# Mutations in a nanobody modelled against RNA 2',3'-cyclic phosphodiesterase

Arginine is the signature residue of this site on the *Desulfococcus* RNA 2',3'-cyclic phosphodiesterase, recurring in both strands and loops. All structures were computed, and the effect of each mutation was inferred from those predictions, not measured.

Target sequence: MDRIRAFIAFKIPESVLCHIRSIQETLAAGGISMRWTPVENVHLTLKFLGDIRPTAVESIFEAMTGSVQAAFPLRFSAKGLGVFPGIHRPRVLWIGLKGDTALLIDLQRRLDVALEALGFAPELRSFKAHLTIGRARGPLNPQKLALLLASAGSAESPQFSVDKLILFQSELYPRGPIYTELKTAVLAG

Starting nanobody: QVQLQESGGGLVQAGGSLRLSCTVSGRTYGRYAMGWFRQAAGKGREFVAAMKWDSGSTYHTDSVKGRFTISKDSAKNTMYLQMNSLKPEDTAVYYCAHGFDDDGNFTEDDYDNWGQGTQVTVSS

Here is the predicted structure of the unmutated complex.
Amino acid sequence: MDRIRAFIAFKIPESVLCHIRSIQETLAAGGISMRWTPVENVHLTLKFLGDIRPTAVESIFEAMTGSVQAAFPLRFSAKGLGVFPGIHRPRVLWIGLKGDTALLIDLQRRLDVALEALGFAPELRSFKAHLTIGRARGPLNPQKLALLLASAGSAESPQFSVDKLILFQSELYPRGPIYTELKTAVLAG
Amino acid sequence: QVQLQESGGGLVQAGGSLRLSCTVSGRTYGRYAMGWFRQAAGKGREFVAAMKWDSGSTYHTDSVKGRFTISKDSAKNTMYLQMNSLKPEDTAVYYCAHGFDDDGNFTEDDYDNWGQGTQVTVSS
């Protein structure tokens, strides 16, 4: 049986996706040329698993359930634009999160440890809570980019909650990825 | 700056095998992906395979699954593409590429450092 490509993430509510679309439109109008993330594909990723066997789905789900045990829903707003790895070599455009970020980081750490026991390599870098909204097509002027990010990034999204940690399958097609929800672990408290 | 050096290309009969190598030097991203792309005469550059350097996770385009395998030797800072069961339609210039690891390294735009390319020619 062929392997499936999977990742673990929270979905983002429609009100926040509308906010993100407005930001993408503003940046595009300001002359920033990027591969914009379709807003329906914006998600808060905790772990990229790569190719997995379908038979691993149940053990991954058990790790997810254990990691969210006794966790309450997390509350955030989205604000602040940045790029990875940095303004002089921008590759990924993201919007930051405010709110329960310390709790999110702790959850990601617990999940990473639980998945390491299943053979998934741990993340070597610090987890940074962010939502990817675009990717660079080529070099960008750092001064222009910094000004546009500061201006467009001042707006804050409506407050939102996330309470469903999802194991997604990702299938890559010429027109972009299609995501399928395989399992859901609920943050009930 | 990142420098990429490909090798291993050449002429091979259909059904044969080649192994391409790509050695990475210079200032890489702290977290990076390496990829192989190819360009046949008169066509655009197309994705072949990618690897996330730290985790070792790999992805191959459907047309080469089961025939091509991407791998690395971390001690030598070298990525490989093992190409088996070669077909005439695999004839192309093969490029290695380096980019920031953002979990979506499937298109040309995801990479900002490129090798000069190495020719692979598969005769019938």

Numbering runs sequentially along each chain, without an antibody scheme. Mutations were always in the nanobody, and residues are the nanobody's unless assigned to the target. Each mutant was built on, and compared with, the best design so far, called the template.

## D109Q and D112L

The predicted outcome of D109Q with D112L was a large loss of engagement. In CDR3, Asp109 had formed salt bridges with target Arg35 and Arg137, and Asp112 with target Arg89. Neither replacement carried a charge, and the mutant could not be placed reliably.

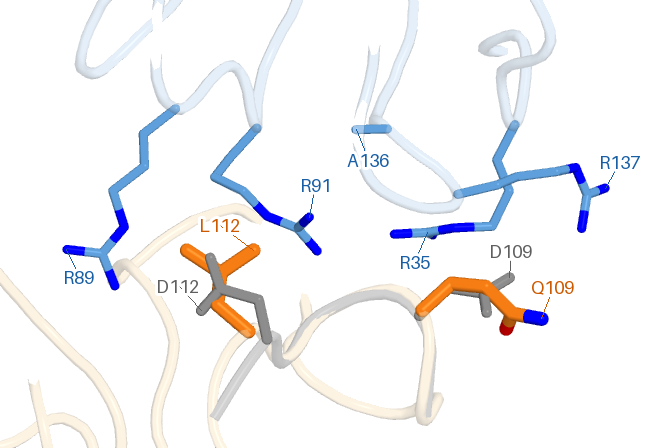
D109Q and D112L overlaid on the template pose near target Arg35, Arg89 and Arg137, with old side chains gray, new ones orange and target residues blue. These views use one predicted model apiece and draw its polar contacts as dashes; the discussion ignores those that don't recur across predictions.

## F100L and D102N

With F100L and D102N, modelled engagement fell far below the template's. In CDR3, Phe100 had nestled against target Phe84, Pro85, Arg91 and Val92, while Asp102 paired with target Arg135. Losing either the ring or the charge could explain why no dependable complex emerged.

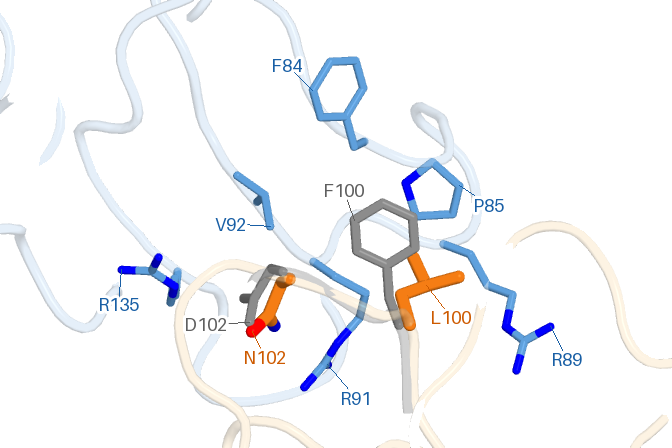
F100L and D102N overlaid on the template pose near target Phe84, Val92 and Arg135.

## D110Y and D112L

The D110Y and D112L changes were predicted to hurt binding badly. Asp110 of CDR3 had formed a salt bridge with target Arg35, so this mutant also removed two acids facing arginines. Its position on the target was uncertain.

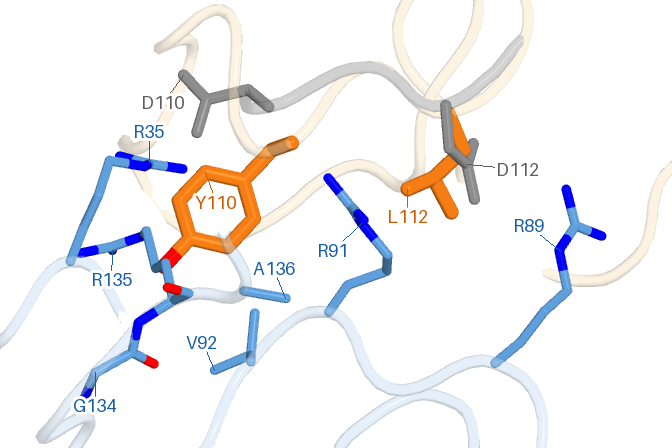
D110Y and D112L overlaid on the template pose near target Arg35 and Arg89.

## T58N and Y59R

According to the model, T58N with Y59R likely diminished binding greatly. In CDR2, Thr58 had grazed target Asp51, and Tyr59 had rested against target Arg5. Arg59 may have repelled that arginine, although no reliable structure was available to show it.

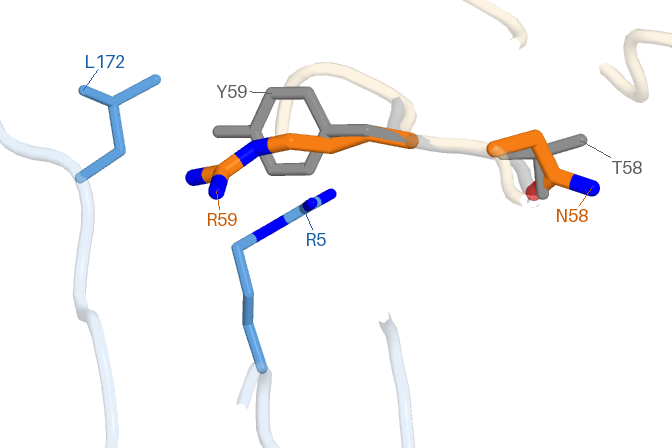
T58N and Y59R overlaid on the template pose near target Arg5 and Leu172.

## G30S and D110Y

The mutant carrying G30S and D110Y was expected to bind far less strongly than the template, and its placement was unresolved. Gly30 of CDR1 had only brushed target Arg125, making the loss of Asp110's charge the more obvious suspect.

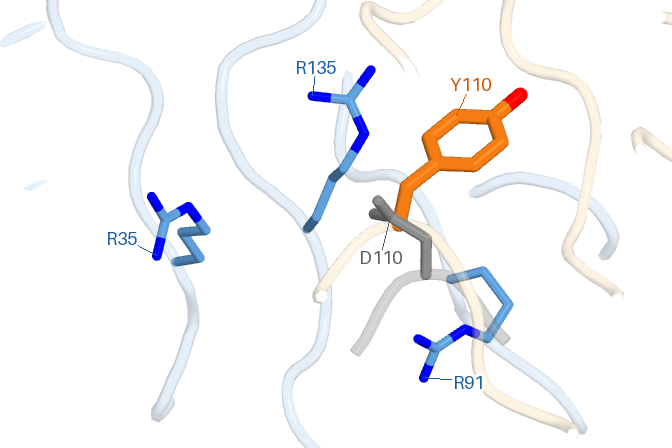
D110Y with target Arg35, Arg91 and Arg135.

## Y59G and F100V

Y59G with F100V was a major predicted setback. Two aromatic rings disappeared, one from beside target Arg5 and one from the patch around target Phe84. The much smaller replacements probably covered neither surface, and no convincing complex formed.

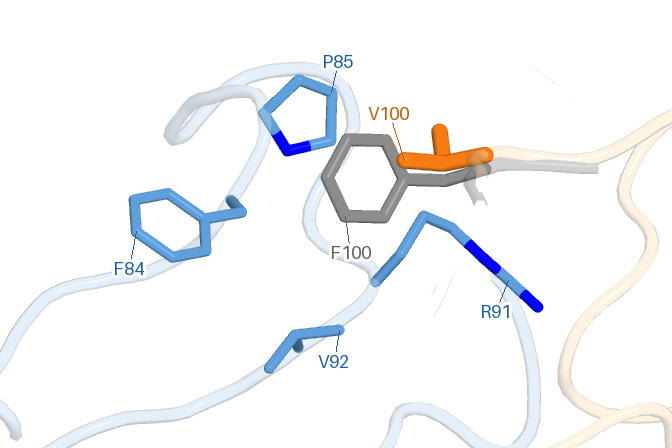
F100V overlaid on the template pose near target Phe84, Pro85, Arg91 and Val92.

## N105V and D110Y

The computed result of N105V with D110Y was a steep loss, with no trustworthy orientation. Asn105 of CDR3 had made no persistent target contact, so suspicion again fell on removing the salt bridge between Asp110 and target Arg35.

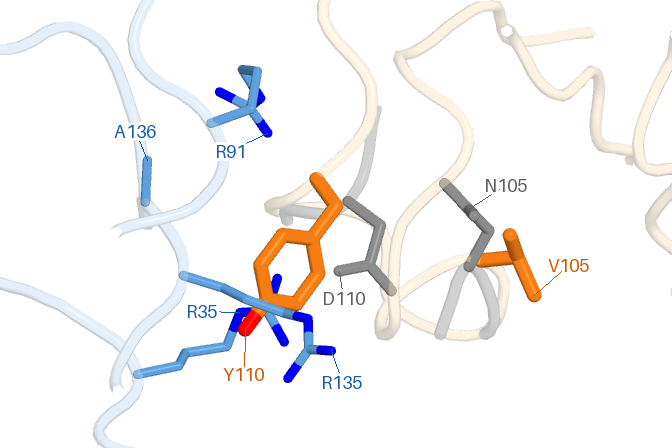
N105V and D110Y overlaid on the template pose near target Arg35 and Arg135.

## D54F and F100V

Under D54F and F100V, predicted engagement dropped sharply. Asp54 of CDR2 had merely skimmed target Leu124, whereas Phe100 had been closely engaged. Valine was plausibly too short to substitute, though the mutant could not be positioned reliably.

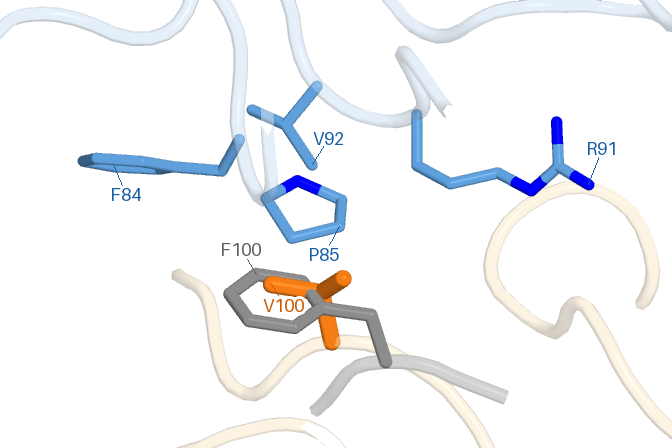
F100V with target Phe84, Pro85, Arg91 and Val92.

## K52R and D109L

K52R and D109L together were predicted to help binding, and this mutant became the template. In CDR2, Arg52 kept the lysine's contact with target Phe48 and added a salt bridge to target Glu123, perhaps through its longer reach.

Leu109 gave up the salt bridges to target Arg35 and Arg137 and a backbone hydrogen bond to target Arg91, but lay against target Arg35 and hydrogen-bonded to it through the backbone. Asp103 gained a salt bridge with target Arg135. Neither mutation was isolated, but an acid at 109 was evidently dispensable here.

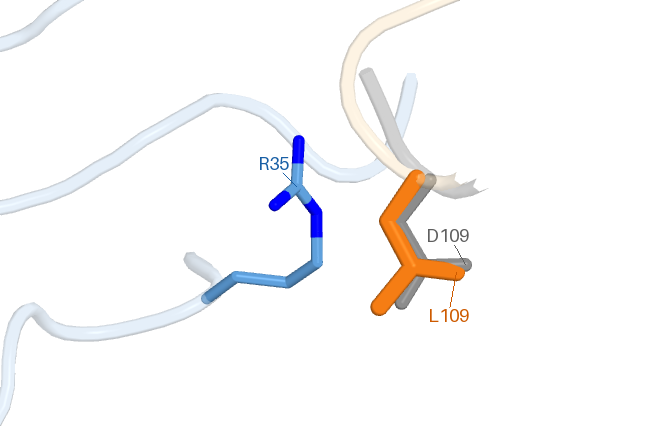
D109L beside target Arg35, with the earlier nanobody overlaid on the mutant's pose.

## F100Y and N105S

The model suggested that F100Y with N105S greatly weakened binding. Tyr100 met the same target residues as phenylalanine. Ser105 still grazed target Arg5 but lost the asparagine's other faint contacts, including target His43 and Phe48. These modest differences did not explain so large a drop.

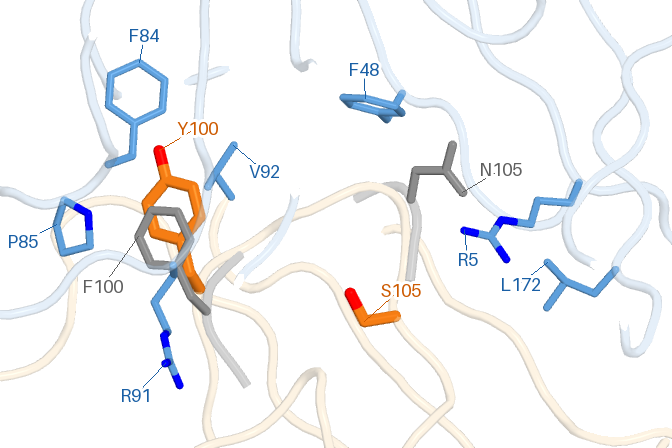
F100Y and N105S with target Arg5, Phe48, Phe84 and Val92.

## R52F and D110Y

The R52F and D110Y mutant was computed to bind much more weakly than the template. It removed the charges linking Arg52 to target Glu123 and Asp110 to target Arg35 and, by now, Arg135. As with every D110Y mutant, the complex was ill defined.

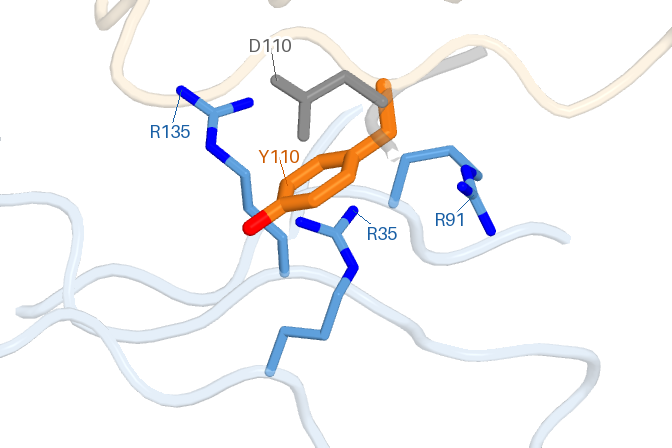
D110Y overlaid on the template pose near target Arg35, Arg91 and Arg135.

## R52T and N105D

R52T with N105D amounted to a severe predicted setback, without a settled binding mode. Threonine could not replace the salt bridge from Arg52 to target Glu123. Any attraction between Asp105 and nearby target Arg5 apparently did not compensate.

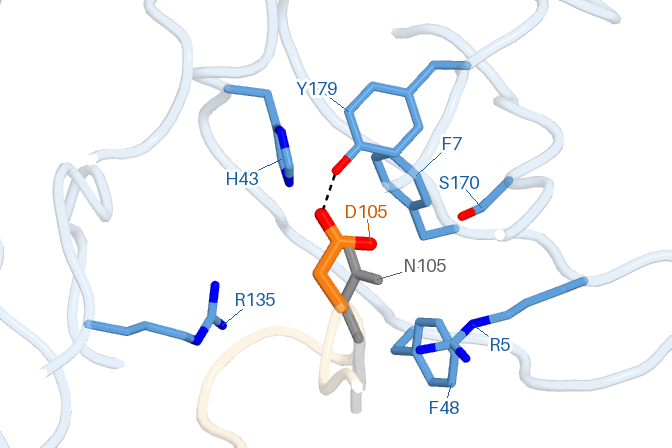
N105D with target Arg5, His43, Phe48 and Arg135.

## Y29N and Y59A

The modelled outcome of Y29N with Y59A was a large loss. Tyr29 of CDR1 had lain against target Pro85, Arg89 and Arg91, whereas Asn29 made no lasting contact. Ala59 left target Arg5 and Phe48 and only brushed target Asp51. A new hydrogen bond from Thr107 to target Arg35 seemed insufficient to offset the two rings.

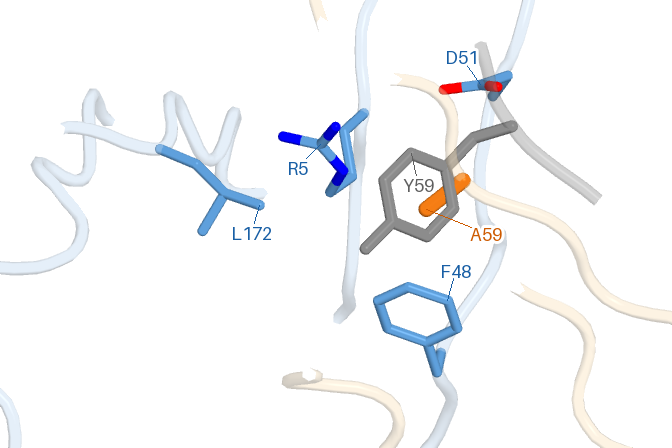
Y59A with target Arg5, Phe48 and Asp51.

## S55Q and F106L

With S55Q and F106L, predicted engagement rose far above the template's, and both were carried forward. In CDR2, Ser55 had scarcely reached target Ala121, while the longer Gln55 rested against it and hydrogen-bonded to its backbone. In CDR3, Leu106 replaced glancing contacts with target Arg5 and Leu172 by a backbone hydrogen bond to that arginine.

Either new bond may have contributed. The gain came although Arg52 left target Phe48, Tyr59 left target Arg5, and like charges approached at Asp62 with target Asp2 and Lys65 with target Arg3.

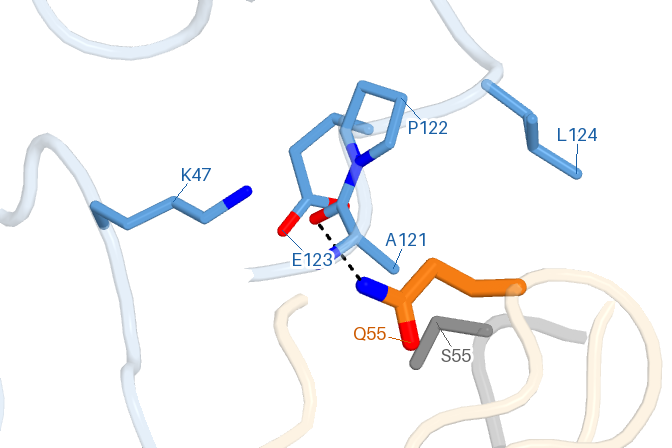
S55Q with target Ala121, Pro122 and Glu123.

## R52T and N105H

The R52T and N105H changes were expected to hurt binding. Thr52 touched target Phe48 but lost the salt bridge to target Glu123, which Arg31 took up. Asn105, which by now hydrogen-bonded to target Arg5 and lay against target Phe48, gave way to a histidine bonded to target His43 and Thr45. Gln55 also lost its bond to target Ala121, so the new contacts seemingly failed to repay the old.

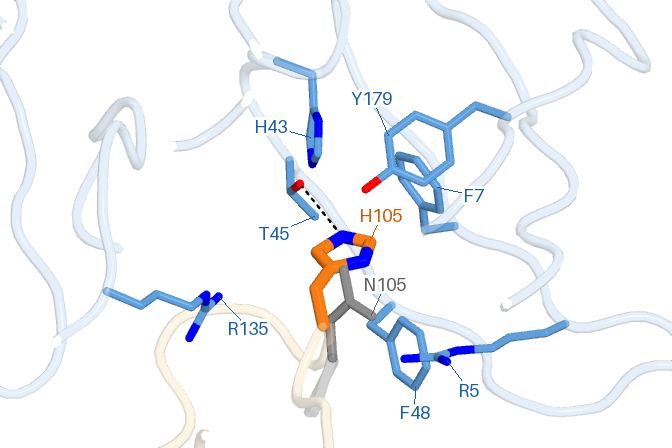
N105H with target Arg5, His43, Thr45 and Phe48.

## F100W and N105H

By the model's account, F100W with N105H likely reduced binding greatly. Trp100 kept target Phe84, Pro85 and Arg91 but lost target Val92, while Tyr29 came away from target Pro85 and Arg89. The larger ring may have crowded this shared surface. His105 bonded to target Thr45 instead of Arg5, so the cause remained ambiguous.

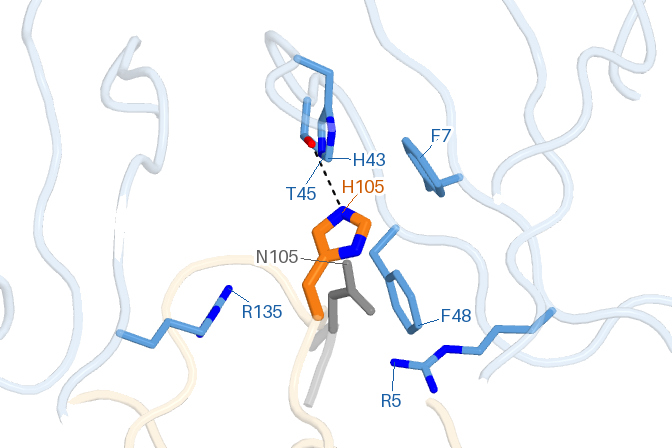
N105H with target Arg5, Phe7, Thr45 and Phe48.

## Y29W and D102I

The Y29W and D102I mutant was predicted to bind far less strongly than the template, and its pose shifted. Trp29 retained none of the tyrosine's steady contacts. Asp102 had touched target Phe84 and hydrogen-bonded to target His130. Ile102 lost that bond and spread over target Phe84, Pro85, Arg91 and Val92, suggesting that added nonpolar contact alone was not enough.

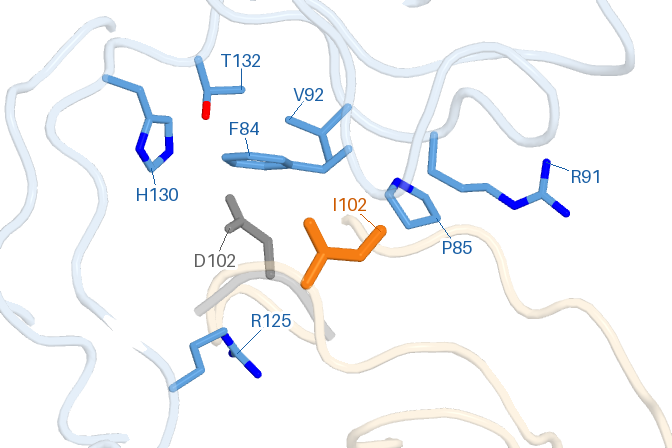
D102I with target Phe84, Val92, Arg125 and His130.

## D54N and Y59Q

D54N with Y59Q was a predicted improvement, and both were retained. Gln59 exchanged the tyrosine's contacts with target Phe48 and Gly50 for a hydrogen bond to target Asp51, which an amide could donate and the earlier glycine and alanine side chains could not. Asn54 still only grazed target Leu124, but removing a negative charge may have helped Gln55 settle against target Glu123. Neither mutation was tested alone.

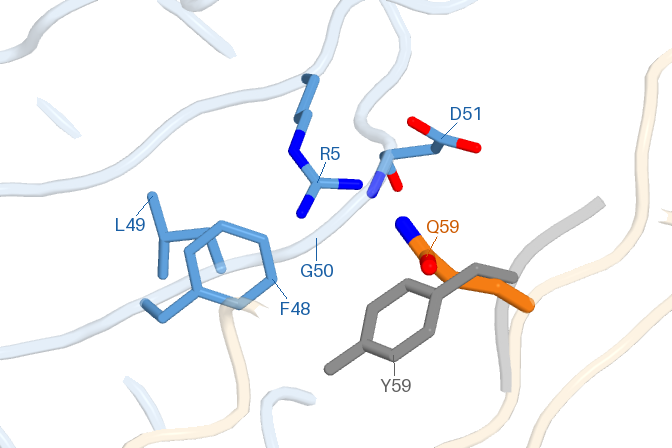
Y59Q with target Phe48, Gly50 and Asp51.

## The final design

The best design combined K52R, D54N, S55Q, Y59Q, F106L and D109L. It was predicted to bind far better than the starting nanobody, with a confidently modelled interface.

Final nanobody: QVQLQESGGGLVQAGGSLRLSCTVSGRTYGRYAMGWFRQAAGKGREFVAAMRWNQGSTQHTDSVKGRFTISKDSAKNTMYLQMNSLKPEDTAVYYCAHGFDDDGNLTELDYDNWGQGTQVTVSS

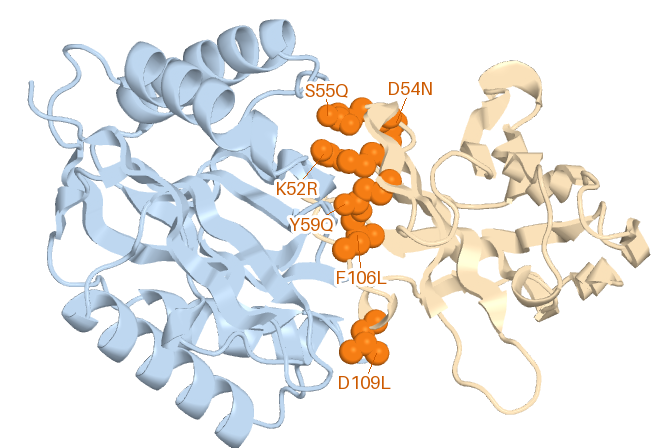
The final complex, with the target pale blue, the nanobody pale orange and side chains differing from the start as orange spheres.

## What the target wants from a binder

The predictions favored Phe100 against target Phe84, Pro85, Arg91 and Val92, with Tyr29 alongside. They also favored acids facing arginines: Asp110 paired with target Arg35 and Arg135, and Asp112, in the final design, with target Arg91. Yet an arginine did not always need an acidic partner, since Leu109 and Leu106 met target Arg35 and Arg5 through backbone hydrogen bonds.

Elsewhere, the models preferred well-placed polar groups: Arg52 at target Glu123, Gln55 at the backbone of target Ala121, Gln59 at target Asp51, Asp102 at target His130 and Asn105 at target Arg5.

The predictions argued against replacing Phe100 or Tyr29, even with other aromatics, against D110Y and D112L, and against substituting Arg52, Asp102 or Asn105. Because every mutant carried two mutations, these single-position preferences remain inferences.